The target was an ARM repeat superfamily protein from rosids.

Target sequence: MHQSVSLLHVKDPLFKRMGASRLARFAIDDQRRMKIVEIGGAQELLNMLGSARDERTQKEALKALSALSKDDSDIVSTIADEAVKALHNGGAISVIKSTPDTFEDAEIGAYKSNLLKRFQDLRYDISS

Starting binder sequence: MTKAEILQEMAIALEESLELISELQKRAIKNGDAVGLKRVEQLQDRTFPIAMIVFEMKQEEEAQ

All structures and binding effects described here were computed, not measured.

## Candidate 1: F48Y+F55N+K58M

F48Y+F55N+K58M was predicted to be strongly unfavorable for binding, and the starting design remained the incumbent. All three positions lay on the binder's second helix, where F48 had rested against target L7 and R22, F55 against target L7, V10 and F15, and K58 against target F15. The mutant could not be placed reliably on the target. Adding a hydroxyl at 48 and a small amide at 55 may have suited this largely nonpolar surface poorly, but the effects were not separated.

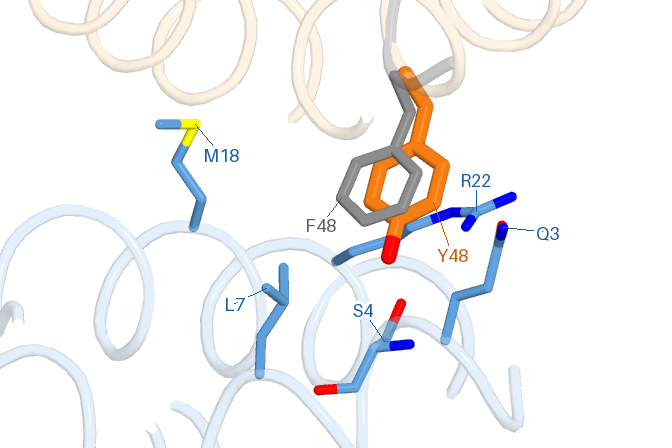
F48Y overlaid on the incumbent's pose, with the old side chain in gray, the new one in orange and target Q3, S4, L7, M18 and R22 in blue. Here and below, any dashes link polar atoms that lie close in one sampled model; only those that persist from model to model count as bonds in the text.

## Candidate 2: I12F+Q25L+K58A

The I12F+Q25L+K58A change seemed to hurt predicted binding badly and was dropped. In the incumbent, binder I12 touched target L14, Q25 lay along target R25, and K58 met target F15. No dependable binding mode emerged for the mutant. A bulkier ring at 12, the loss of a polar group beside the arginine, or the shortened side chain at 58 could each have contributed.

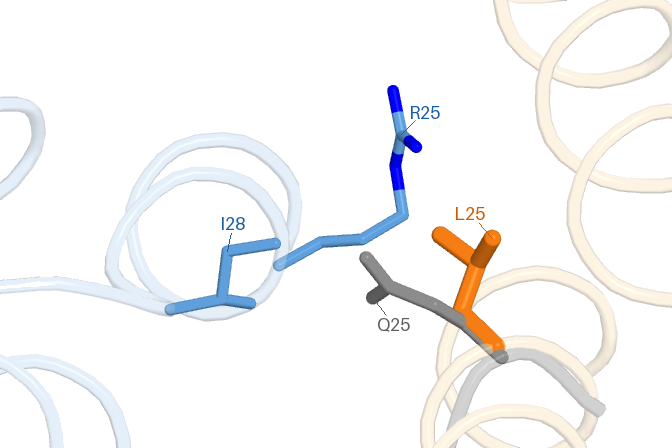
Q25L superimposed on the incumbent's pose, beside target R25 and I28.

## Candidate 3: L14Y+S22D+Q25I

The call for L14Y+S22D+Q25I was that predicted binding went down, so the incumbent stayed. On the first helix, binder L14 had only grazed target M18, and S22 had grazed target R25 and K63, while Q25 made fuller contact with target R25. An aspartate near basic residues looked chemically reasonable, but the mutant's placement was uncertain and the contacts did not explain the decline.

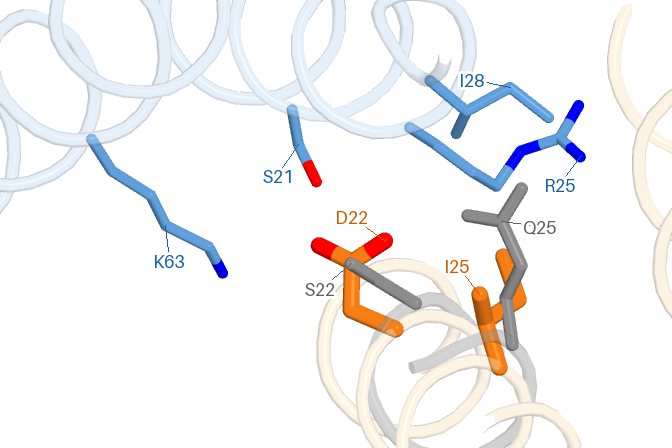
S22D and Q25I overlaid on the incumbent's pose, with target S21, R25, I28 and K63.

## Candidate 4: E19D+F48Y+A51G

It appeared that E19D+F48Y+A51G left modelled affinity much lower, and it was not kept. Binder E19 had formed a salt bridge with target R56, F48 had covered target L7 and R22, and A51 had sat against target M18. The new contacts could not be determined. Aspartate has less reach than glutamate, and glycine both removes a methyl group and tends to loosen a helix. F48Y had now appeared in two heavy losses, though never alone.

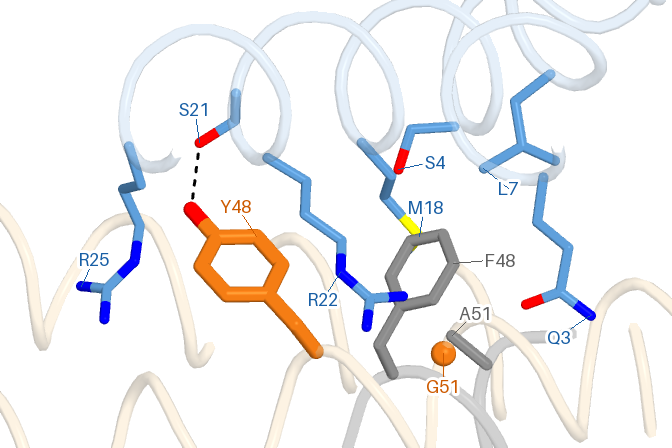
F48Y and A51G, with target residues including L7, M18, R22 and R25.

## Candidate 5: A11L+E15S+E41D

In terms of predicted binding, A11L+E15S+E41D made the binder far inferior to the incumbent. Binder A11 had nestled against target L14 and F15. Binder E15 had lain across target L14, R17 and M18 and formed salt bridges with R17 and R56, whereas E41 had no lasting contact. The mutant found no convincing position, plausibly because serine gave up the charge pairing, leucine crowded the alanine's site, or both.

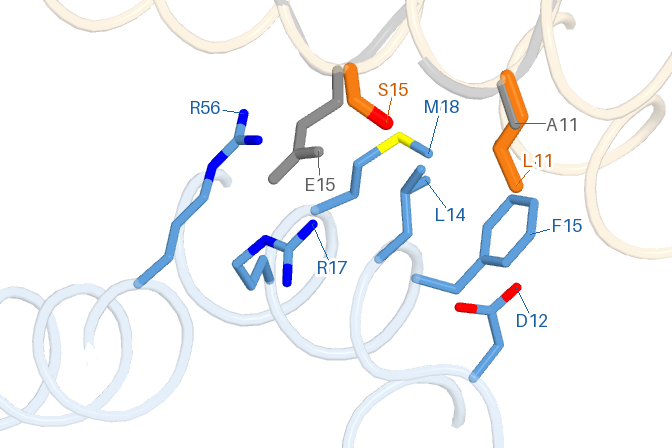
E15S and A11L superimposed on the incumbent's pose, near target D12, L14, F15, R17, M18 and R56.

## Candidate 6: E15Q

E15Q was computed to be highly unfavorable for binding and was discarded. Glutamine kept roughly the size and shape of glutamate but lacked its negative charge, and that difference was enough to leave the complex without a reliable arrangement. The simplest inference was that the salt bridges to target R17 and R56 anchored the binder's first helix, and that a neutral amide could not replace them.

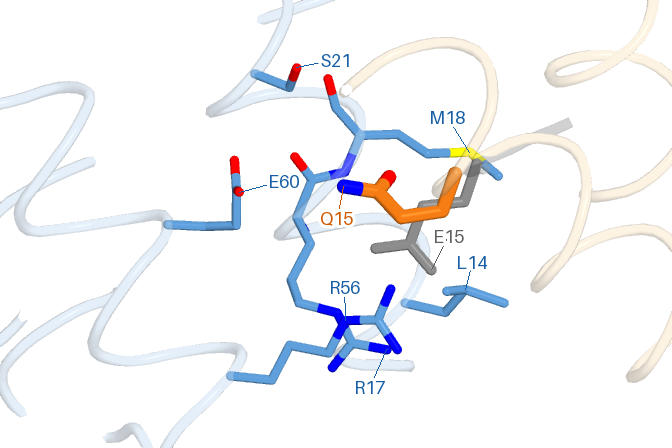
E15Q among target L14, R17, M18, S21, R56 and E60.

## Candidate 7: Q64S

The Q64S change seemed to do essentially nothing to predicted binding, and the incumbent was retained. This was the binder's last residue, in a loop beyond the second helix. Neither glutamine nor serine made a persistent contact with the target, which fitted the neutral result.

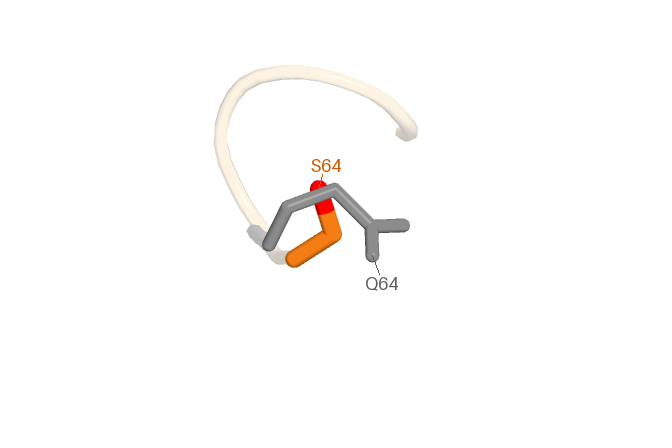
Q64S, with no target residue near enough to be drawn.

## Candidate 8: I12G+E15W+E41M

For I12G+E15W+E41M, the computed verdict was that binding fell sharply below the incumbent's. Glycine removed the binder side chain that had touched target L14, and tryptophan put a large uncharged ring where E15 had paired with target R17 and R56. Binder E41 had had no regular partner. The bound geometry was unresolved. Given E15Q, the lost charge at 15 could have sufficed, although the other mutations may have added to the damage.

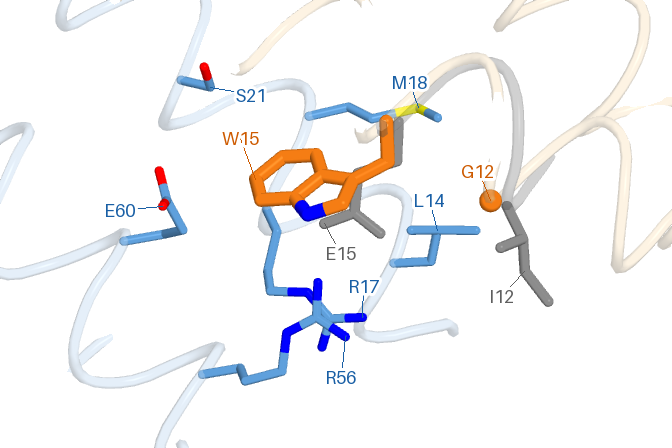
E15W and I12G, with target residues including L14, R17, M18 and R56.

## Candidate 9: A11V

A11V appeared to leave predicted affinity for the target far lower and was rejected. Binder A11 had fitted its methyl group against target L14 and F15, and with valine there the binder no longer docked convincingly. Valine branches close to the backbone, so it may have kept the helix from approaching these residues closely. It is also a poorer helix former than alanine.

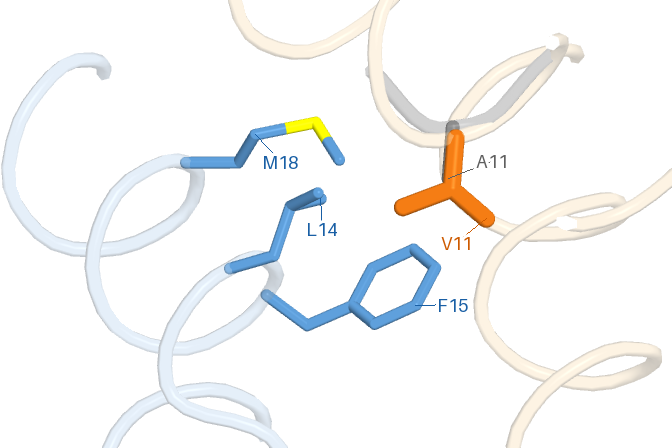
A11V overlaid on the incumbent's pose, facing target L14, F15 and M18.

## Candidate 10: F48V

For binding the target, F48V was expected to make the binder much inferior to the incumbent. The ring of binder F48 had spanned target L7 and R22, and the valine mutant gave no trustworthy pose. Since valine is also nonpolar, hydrophobicity alone seemed insufficient. The site probably needed the reach and flat face of the ring, which can lie against both a leucine and the long side chain of an arginine.

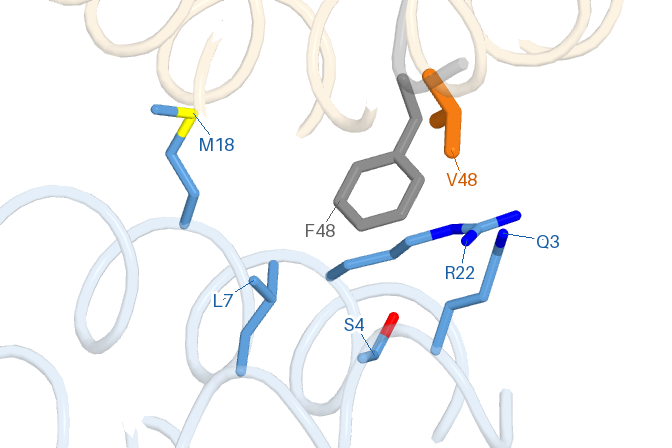
F48V superimposed on the incumbent's pose, near target Q3, S4, L7, M18 and R22.

## Candidate 11: G36A+P49A+E56R

G36A+P49A+E56R was predicted to be favorable for binding and became the incumbent. None of these second-helix positions had been in steady contact with the target, and afterward only binder R56 brushed target Q3, so the contacts explained little. Glycine and proline both tend to destabilize helices, and alanines may have steadied the one carrying binder F48, M52 and F55. No single mutation could be credited, and all three were carried forward.

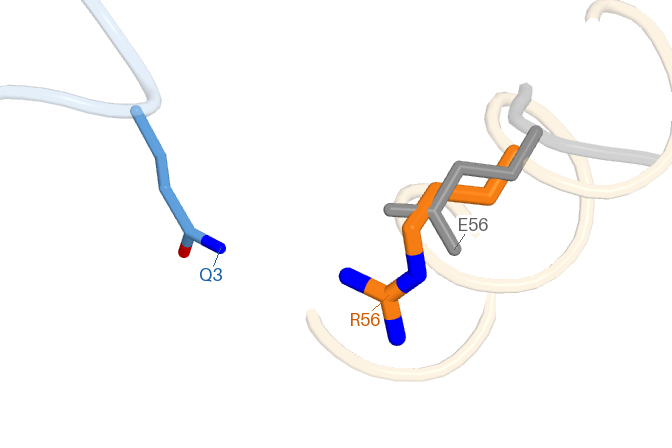
The binder's E56R beside target Q3.

## Candidate 12: Q25W+F48L+F55I

The Q25W+F48L+F55I change seemed to hurt modelled binding severely and was set aside. In the new incumbent, binder F48 contacted target L7, M18 and R22, F55 covered target L7, V10 and F15, and Q25 only skimmed target R25. The mutant's interface could not be defined. Trading both rings for smaller aliphatic groups probably left this surface less well covered, in line with F48V, though the bulky tryptophan might also have interfered.

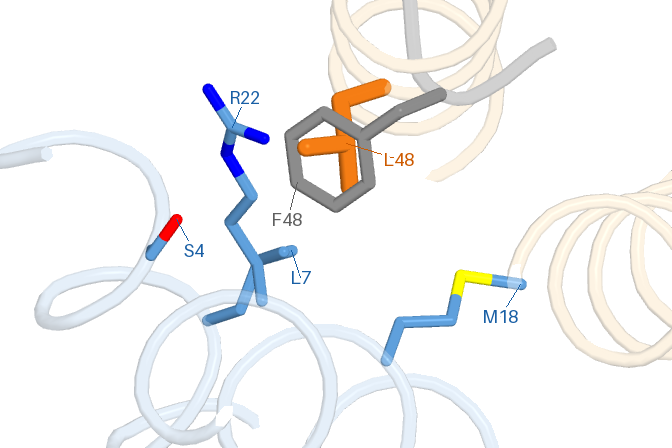
F48L with target S4, L7, M18 and R22.

## Candidate 13: A11F+E15A+D45E

The prediction for A11F+E15A+D45E was that binding went steeply down, leaving the incumbent in place. Alanine at binder position 15 could not form the salt bridges to target R17 and R56, and phenylalanine brought a ring where A11 had met target L14 and F15. Binder D45 had made only glancing contact with target R22. No credible pose was obtained, but the earlier single mutations pointed to positions 15 and 11 as the likelier causes.

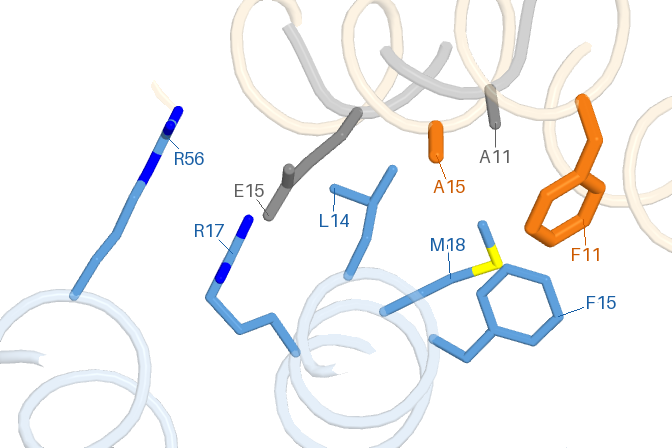
E15A and A11F, with target L14, F15, R17, M18 and R56.

## Candidate 14: A11V

On the current incumbent, A11V again appeared to leave computed affinity much lower, and alanine was kept. This time the contacts could be read. Binder V11 still touched target L14 and F15, but binder I12 lost target L14 and binder E15 lost target M18. This supported the idea that valine propped the helix away from the target, keeping its own contacts at its neighbors' expense.

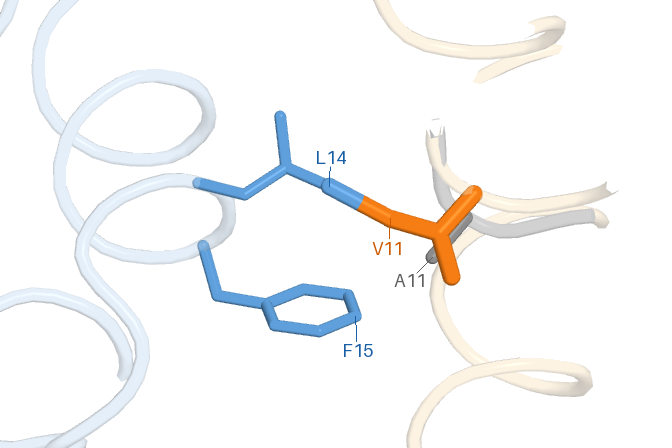
A11V next to target L14 and F15.

## Candidate 15: E15D+Q44R+M52L

In terms of modelled binding, E15D+Q44R+M52L left the binder far behind the incumbent. Binder D15 kept the salt bridges to target R17 and R56 and the contact with L14, and added a backbone hydrogen bond to target R56, but no longer reached M18. Binder R44 lay against target R25 as glutamine had, now bringing like charges together. Binder L52 touched target Q3 and M18, where methionine had touched Q3 and L7.

The binder also shifted. Its E19 settled against target R56 and its K26 paired with target E107, but A11 and I12 came away from target L14, and A11 from F15 too. Charge repulsion and lost nonpolar contact were both plausible causes, and retaining the salt bridges at 15 was not enough.

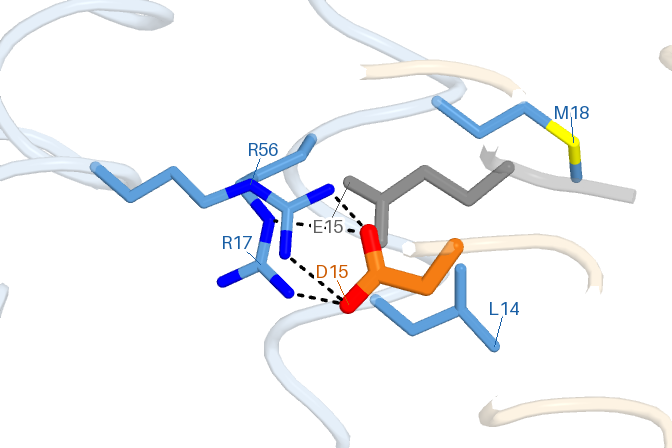
E15D with target L14, R17, M18 and R56.

## Candidate 16: A11R+F55E+K58V

A11R+F55E+K58V was predicted to be about neutral for binding and did not displace the incumbent. Binder R11 formed a salt bridge with target D12 while touching L14, E55 still lay on target L7, V10 and F15, and V58 lost the lysine's contact with F15. In a shifted pose, binder F48 gained target S4 and A51 gained target F15, while I12 lost target L14 and E15 lost target M18.

Position 11 could therefore hold a large residue in this setting, perhaps because arginine is flexible, unbranched near the backbone and able to reach an acidic partner. Those gains may have offset a cost of placing glutamate on a nonpolar patch.

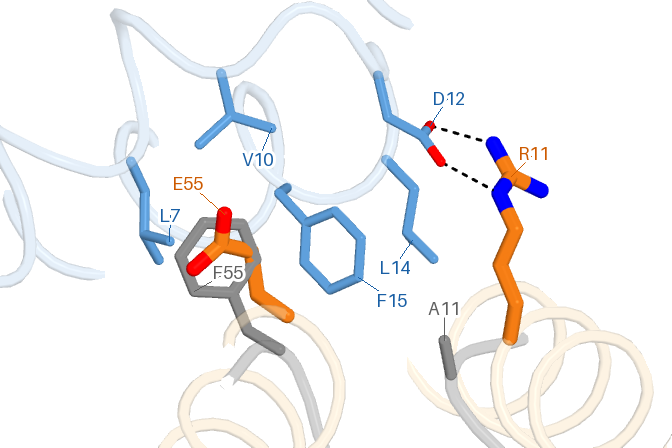
F55E and A11R, with target L7, V10, D12, L14 and F15.

## Candidate 17: E23V+Q25T+A51V

The E23V+Q25T+A51V change seemed to help predicted binding, and this candidate became the incumbent. Binder V51 kept the alanine's contact with target M18 and extended to F15. Binder T25 formed a hydrogen bond with target R25, which glutamine had only skimmed, and binder Q44 gained one with target R22. Position 23 had no steady contact before or after. Fuller nonpolar packing and the added hydrogen bonds could both have helped, but their shares were unknown.

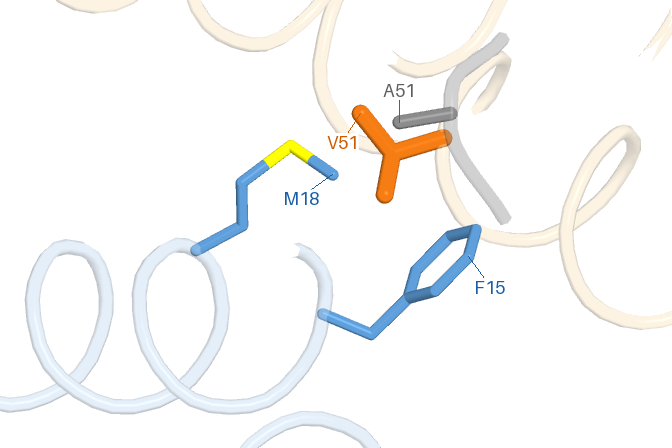
A51V beside target F15 and M18.

## Candidate 18: Q44D

The call for Q44D was that predicted binding went up, and the mutation was kept. Binder Q44 had hydrogen-bonded to target R22 and leaned on R25, whereas aspartate formed a salt bridge with R25. Binder I21 and S22 also closed in on that arginine, S22 with a hydrogen bond, while I12 lost target L14. Charge pairing and the snugger surroundings of target R25 presumably outweighed the lost contacts.

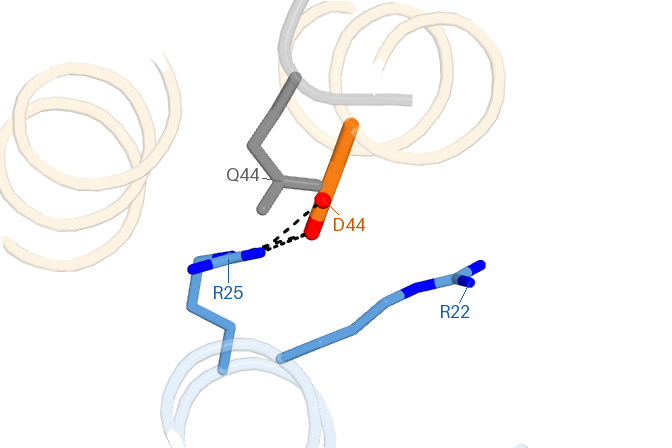
Q44D with target R22 and R25.

## The final design

Candidate 18 was the best overall, carrying E23V+Q25T+G36A+Q44D+P49A+A51V+E56R. It was predicted to bind far better than the starting design, with a confidently modelled interface.

Final binder sequence: MTKAEILQEMAIALEESLELISVLTKRAIKNGDAVALKRVEQLDDRTFAIVMIVFRMKQEEEAQ

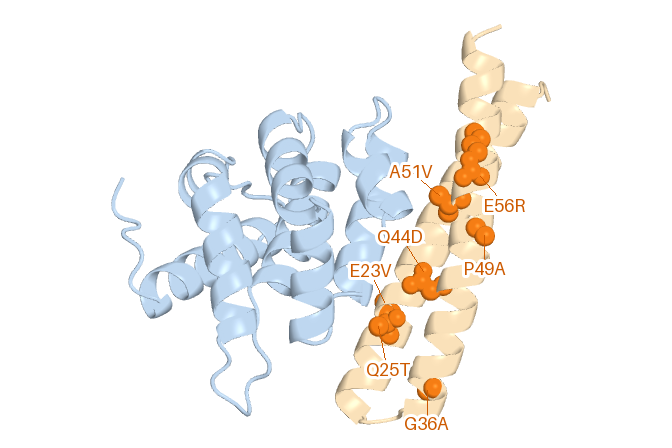
The whole final complex, with the target in pale blue, the binder in pale orange and side chains that differ from the start as orange spheres.

## What the target wanted from a binder

The predictions favored acidic side chains facing the target's arginines. Binder E15, paired with target R17 and R56, and binder D44, paired with target R25, were each supported by a single mutation. In the final model, binder E19, E41 and D45 also formed salt bridges with target R56, R32 and R22, respectively, though none was tested alone. Binder I21, S22 and T25 gathered around target R25, and I29 touched target I28.

They also favored close nonpolar coverage of target L7, V10, L14, F15 and M18. Phenylalanine at binder position 48 and alanine at 11 had the clearest support, with L18, V51, M52, F55 and the side chain of K58 completing the surface. Arginine at 11 and glutamate at 55 were tolerated together alongside K58V, without a net gain. Helix-friendly alanines at 36 and 49 belonged to a favorable combination.

The predictions argued against removing the charge at binder position 15 and against valine at 11 or 48. Less directly, because the evidence came from combined mutations, they disfavored a positive charge at 44 beside target R25, bulky hydrophobic residues at 11, and glycine within the contacting helices.